# Designing a minibinder against a chalcone isomerase family protein

The target is a chalcone isomerase family protein from an unclassified Psychrosphaera.

Target sequence: MPHLYNSKRLHMVTKYPHKTAARWLYITLLTFVSGALATQSNGSPIAQLTLGQNTVSTNANSANIESNRTNNTVDARPLKLVGKGRFKFAFWSIYDAALYTQNGKYIDGDNDNYRENLPLYLKLTYLRDIEKQDLVDNTFDQWRKQKLNPEDMAKFRDVLLDIWPNVSASDSLAIEVNSKGSLFYFNDQPIGPQLTTEFGTFFTGIWLAKNSTEPTLRQQLIGSQNNETN

Starting binder: DRRRFRREMGRRYDRIHRLARRQRDRNGGGDGAFIILIMARGLYRRVSSNSTPDEQARIREEFRMLEAEVRRRQRR

Predicted starting complex, target first:
Amino acid sequence: MPHLYNSKRLHMVTKYPHKTAARWLYITLLTFVSGALATQSNGSPIAQLTLGQNTVSTNANSANIESNRTNNTVDARPLKLVGKGRFKFAFWSIYDAALYTQNGKYIDGDNDNYRENLPLYLKLTYLRDIEKQDLVDNTFDQWRKQKLNPEDMAKFRDVLLDIWPNVSASDSLAIEVNSKGSLFYFNDQPIGPQLTTEFGTFFTGIWLAKNSTEPTLRQQLIGSQNNETN
Amino acid sequence: DRRRFRREMGRRYDRIHRLARRQRDRNGGGDGAFIILIMARGLYRRVSSNSTPDEQARIREEFRMLEAEVRRRQRR
């Protein structure tokens, strides 16, 4: 009789298994606000991408032009494509995603190496219309599934609702994350204030963290797939 | 006519919304429930606009497709 497994099995069964599950359920109930009433749709003006440049257009009224463009000092160093993929749901394609980094590579370590992948730029190009309330609600649901503390995240809800527009098919929403902070872009134009690097890490972690709910898309974004997948 | 159309689509939206929220709230409901909610809200917004009979027919068809997807996900 293999008693060796018997003692291990029985001892593990007698523990008190009820503390962790309750925290998860509270997070789900308290932090998610479904039923946002947003109906606003704004057209997106032609955006000027400044990712590869540090607001070099400083000629006439250079100080005012720089300040009016609201480029929050993001480094103008060019970024290189790492990988891209498409998020699909049943027969519907929802968005295309692309990841860019300094050297076109992503170091997929034990999440402790996330800083070595900065600066990074994650661009989503939507294939259908989505209201900003739904974008924000989905962001918080993804953070909940990644077990982030809802009290730490709650302060971002109104900020994101203020920054993000409704998106239409072919619109893009992107974020650059670097050591100075993170900044959103809508149709290649910077929007809203600079946020912290920590926020940018949590947000891009929806796609890039090992616990992403879309592991195939993650692998495509970080360049683990060959050129064959196109 | 338009009032009847809006009431019909409103009832279908409410059903989809309730079912998708239950699927989301169940452990292991996955991301599909949130995508269904996103799709349902976008579709219902089109109902609130003025619509021609052709647009109403397209909206009804999209509701049918979304309802079918909700039912398929119920079978876990």

All structures and binding effects described here come from computation, not from measurement.

## The binder's loop and neighbouring helices

Once D to T at position 31 is introduced into the starting binder, the predicted interaction with the target stays about the same. D31, in a loop, forms a salt bridge with target K145. The neutral threonine gives this up and rests against target L30 as the binder shifts, so the salt bridge seems dispensable. The starting design remains the current lead.

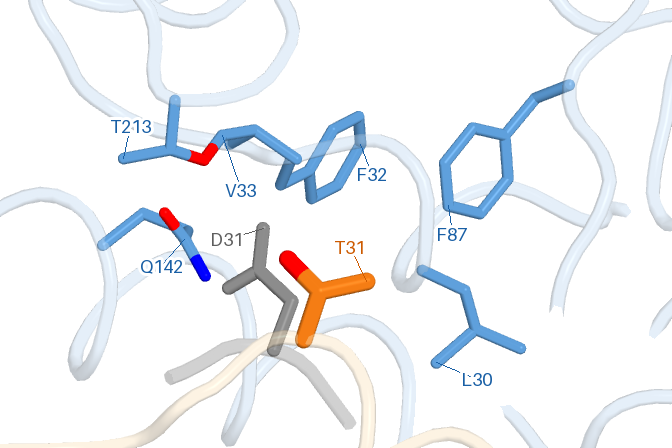
D to T at position 31, with the old side chain gray, the new one orange and target residues, including L30, F87 and Q142, blue. Throughout, dashed lines are the polar contacts of just the one model drawn; some don't hold up in repeat predictions, and the text doesn't count them.

With R to F at position 45 in place, the binder is predicted to underperform the current lead. R45, on helix 2, grazes target D129 and E131; phenylalanine only brushes E131, and the binder docks differently. A positive charge probably suits this acidic patch better than an aromatic ring, and R45 is kept.

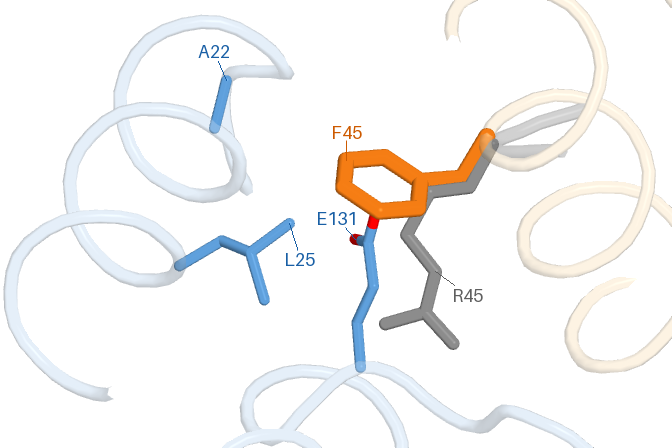
R to F at position 45, with target A22, L25 and E131.

With R to H at position 24, the target is expected to be engaged about as well as by the current lead. R24, on helix 1, has no stable partner, whereas histidine lies against target D141. The binder shifts and its E69 meets target A90, but these contacts bring no clear advantage, and the mutation is dropped.

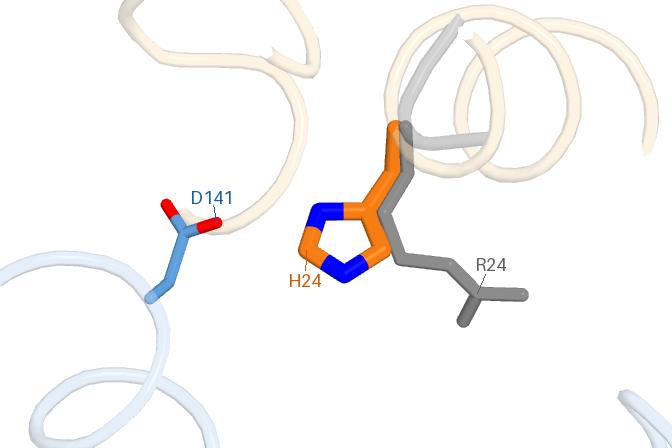
R to H at position 24, with target D141.

Once M to Y at position 39 is introduced, predicted binding weakens. M39, on helix 2, fits against target W92 and R128, while the mutant cannot be placed reliably on the target. A flexible methionine may fit where a rigid ring cannot, so M39 stays.

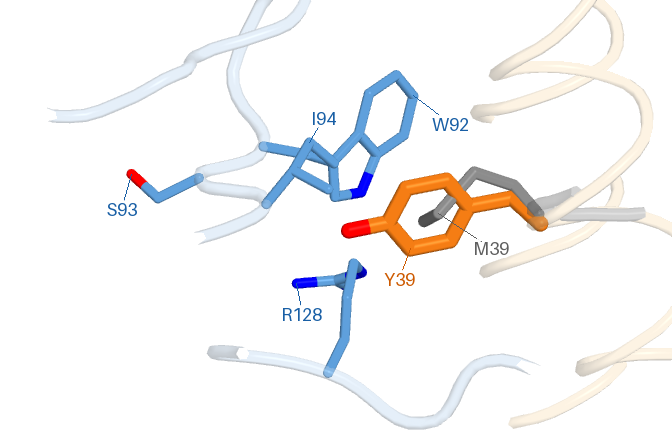
M to Y at position 39, overlaid on the earlier complex beside target W92, I94 and R128.

With D to N at position 31, the modelled binder roughly matches the current lead. The binder shifts, and the salt bridge to target K145 gives way to hydrogen bonds with target Q142, K145, T213 and E214. These may just compensate for the lost charge pair. The lead is unchanged.

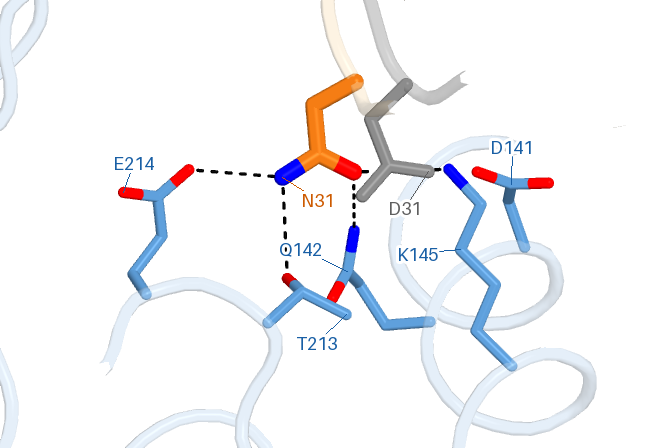
D to N at position 31, with target Q142, K145, T213 and E214.

With R to V at position 41, the target is predicted to be engaged far worse than by the current lead. R41, on helix 2, lies against target D134 and forms a salt bridge with it. Valine has neither the reach nor the charge for this, which may explain why no dependable complex emerges. R41 is retained.

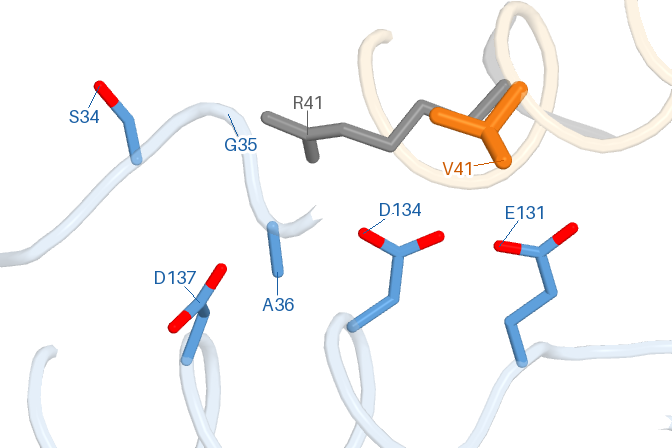
R to V at position 41, overlaid on the earlier complex beside target E131, D134 and D137.

Once R to F at position 21 is introduced, the computed interaction keeps about the same strength. Neither side chain at this helix 1 position makes lasting contact with the target. The binder docks differently, for reasons the contacts do not explain, and the mutation is set aside.

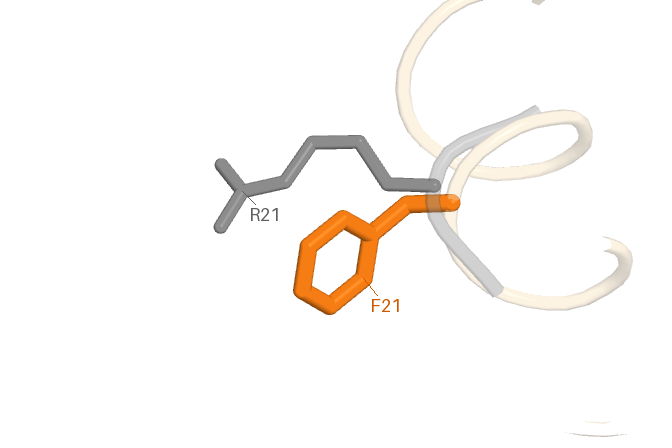
R to F at position 21, with no target residue near enough to draw.

## Helix 2 and the target's hydrophobic patch

With I to Y at position 36, the binder is predicted to roughly equal the current lead. Both residues lean on target F89, suggesting that either offers enough nonpolar surface. As the binder shifts, its R24 forms a salt bridge with target D141 and its F34 moves from target D137 to D134. The lead keeps I36.

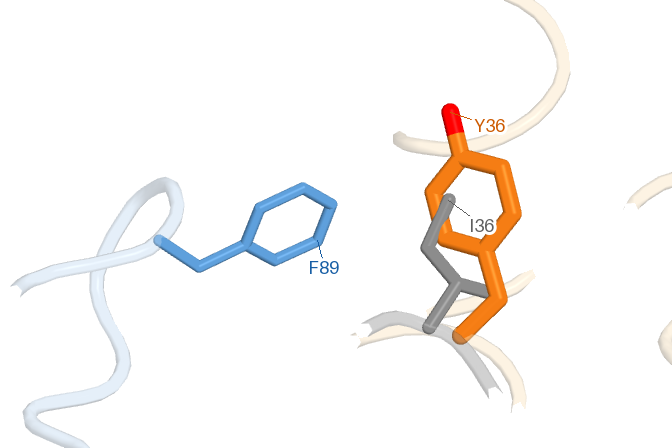
I to Y at position 36, with target F89.

With I to E at position 35, the modelled target is engaged far better than by the current lead. Isoleucine touches target F87 and F89; glutamate keeps both and reaches target I94. The binder resettles, bringing its R24 against target D141 and its F34 against target I130 and D134 instead of D137.

A charged residue is a surprising fit beside hydrophobic ones. Its methylene groups may supply the packing while the adjusted seating helps elsewhere, although the contacts reveal no partner for the charge. This mutant becomes the current lead.

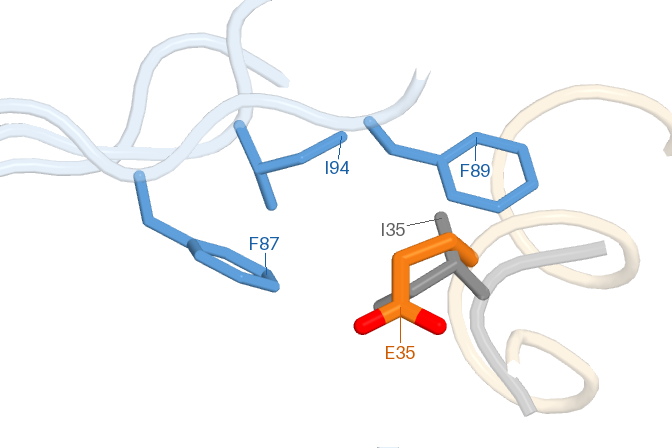
I to E at position 35, with target F87, F89 and I94.

Once E to D at position 35 is introduced into this new lead, the predicted interaction weakens sharply. Aspartate, one methylene shorter, keeps target F89 but loses F87 and I94. Binder R24 and F34 lose their recently gained contacts, and binder R46 comes near the like-charged target R128. New contacts from binder F34 and M39 to target D141 and F89, respectively, apparently cannot compensate. Charge without reach seems insufficient, and E35 stays.

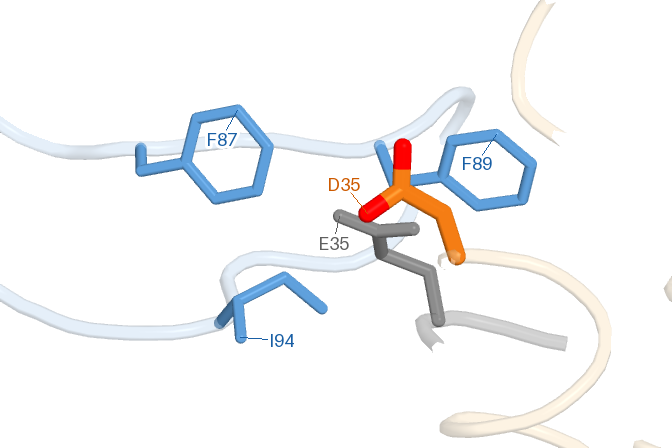
E to D at position 35, with target F87, F89 and I94.

With M to Y at position 39, now alongside E35, the binder is expected to fall far short of the current lead. Methionine again sits against target W92 and R128, and tyrosine again leaves the docking uncertain. The ring seems poorly accommodated in both backgrounds, so M39 is kept.

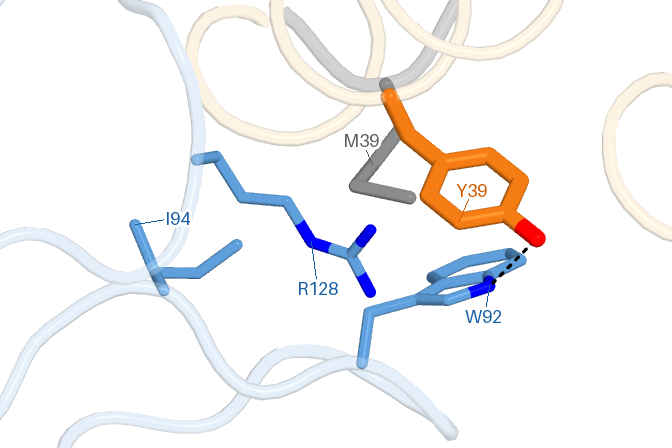
M to Y at position 39, with target W92, I94 and R128.

With E to W at position 35, predicted engagement of the target is worse than for the current lead. Tryptophan retains target F87, F89 and I94 and adds I130. However, binder F34 loses target I130 while regaining D137, binder I38 loses target I94, and binder R24 leaves target D141. The large ring seems to gain contact at its neighbours' expense, and it is not adopted.

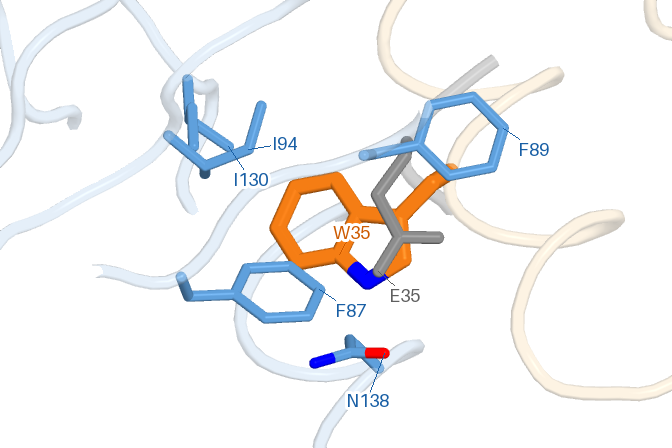
E to W at position 35, with target F87, F89, I94 and I130.

Once E to R at position 35 is introduced, computed binding weakens greatly. Where glutamate fits against target F87, F89 and I94, arginine yields no trustworthy arrangement. Its reversed charge, its extra length or both may be responsible. E35 is carried forward.

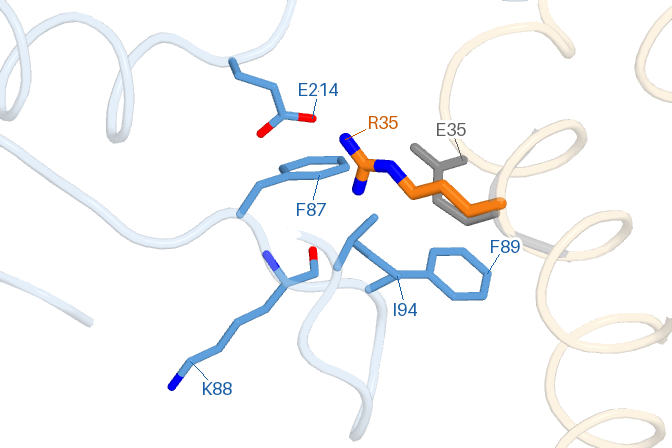
E to R at position 35, overlaid on the earlier complex beside target F87, K88, F89 and I94.

With I to W at position 38, the binder is predicted to trail the current lead by a wide margin. I38 nestles against target I94, I130 and D134. Tryptophan keeps the first two but trades D134 for N138, while binder R24 and F34 lose target D141 and I130, respectively. As at position 35, bulk probably unseats the helix, and I38 stays.

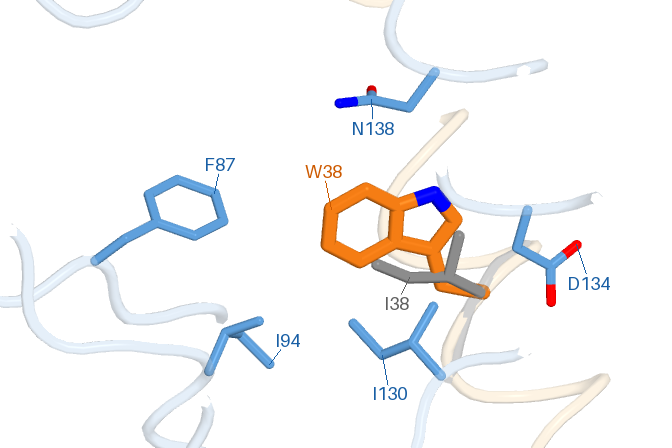
I to W at position 38, with target I94, I130, D134 and N138.

## The loop beside target F89

With G to A at position 32, the target is predicted to be engaged better than by the current lead. This loop glycine only skims target F89, whereas alanine offers a methyl group and settles against it. The binder shifts, so its M39 also reaches F89 and its R24 meets target D137. Added packing and a less flexible loop may both contribute. The mutation is kept.

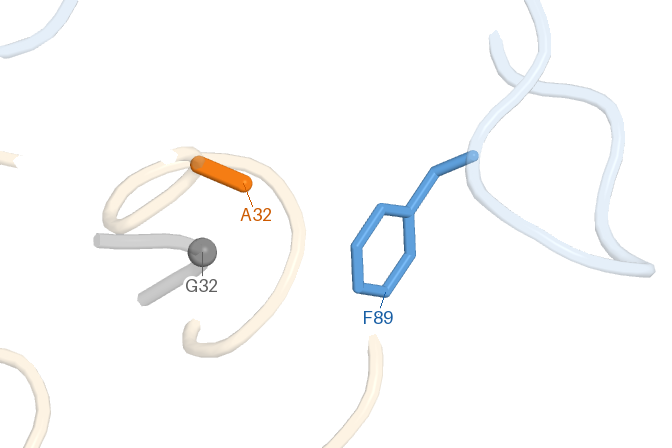
G to A at position 32, with target F89.

## The whole interface

The best design combines I to E at position 35 with G to A at position 32. It is predicted to bind far better than the starting binder, and its interface is modelled with confidence.

Final binder: DRRRFRREMGRRYDRIHRLARRQRDRNGGGDAAFEILIMARGLYRRVSSNSTPDEQARIREEFRMLEAEVRRRQRR

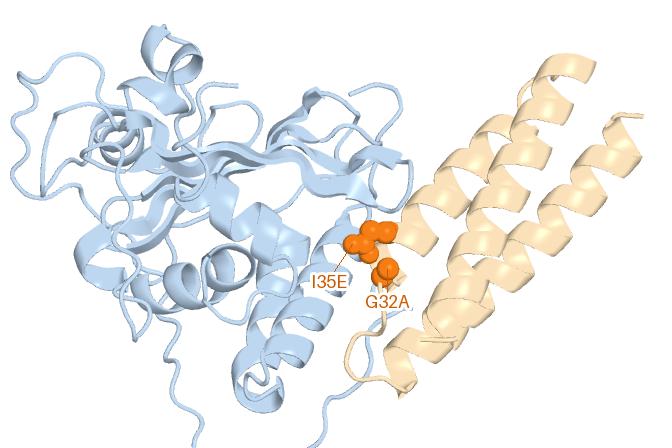
The final complex, with the target pale blue, the binder pale orange and the mutated binder residues A32 and E35 as orange spheres.

The predictions favor a binder that surrounds target F89, here with A32 in the loop, E35, I36 and M39 on helix 2, and L66, E69 and R73 on helix 3. Binder M39, M65 and L66 cover target W92, while binder F34 and I38 meet target I130. Around this core, binder arginines pair with target acids: R24 with D137 and D141, R41 with D134, and R45 with E131.

Among the residues tried, the models prefer a small alanine at 32, glutamate at 35, a compact isoleucine at 38, a flexible methionine at 39 and long, positive arginines at 41 and 45. Positions 21, 24, 31 and 36 tolerate the mutations tested in the starting binder. The predictions argue against shortening E35 or replacing it with arginine, putting large rings at 35, 38 or 39, and exchanging R41 or R45 for hydrophobic residues.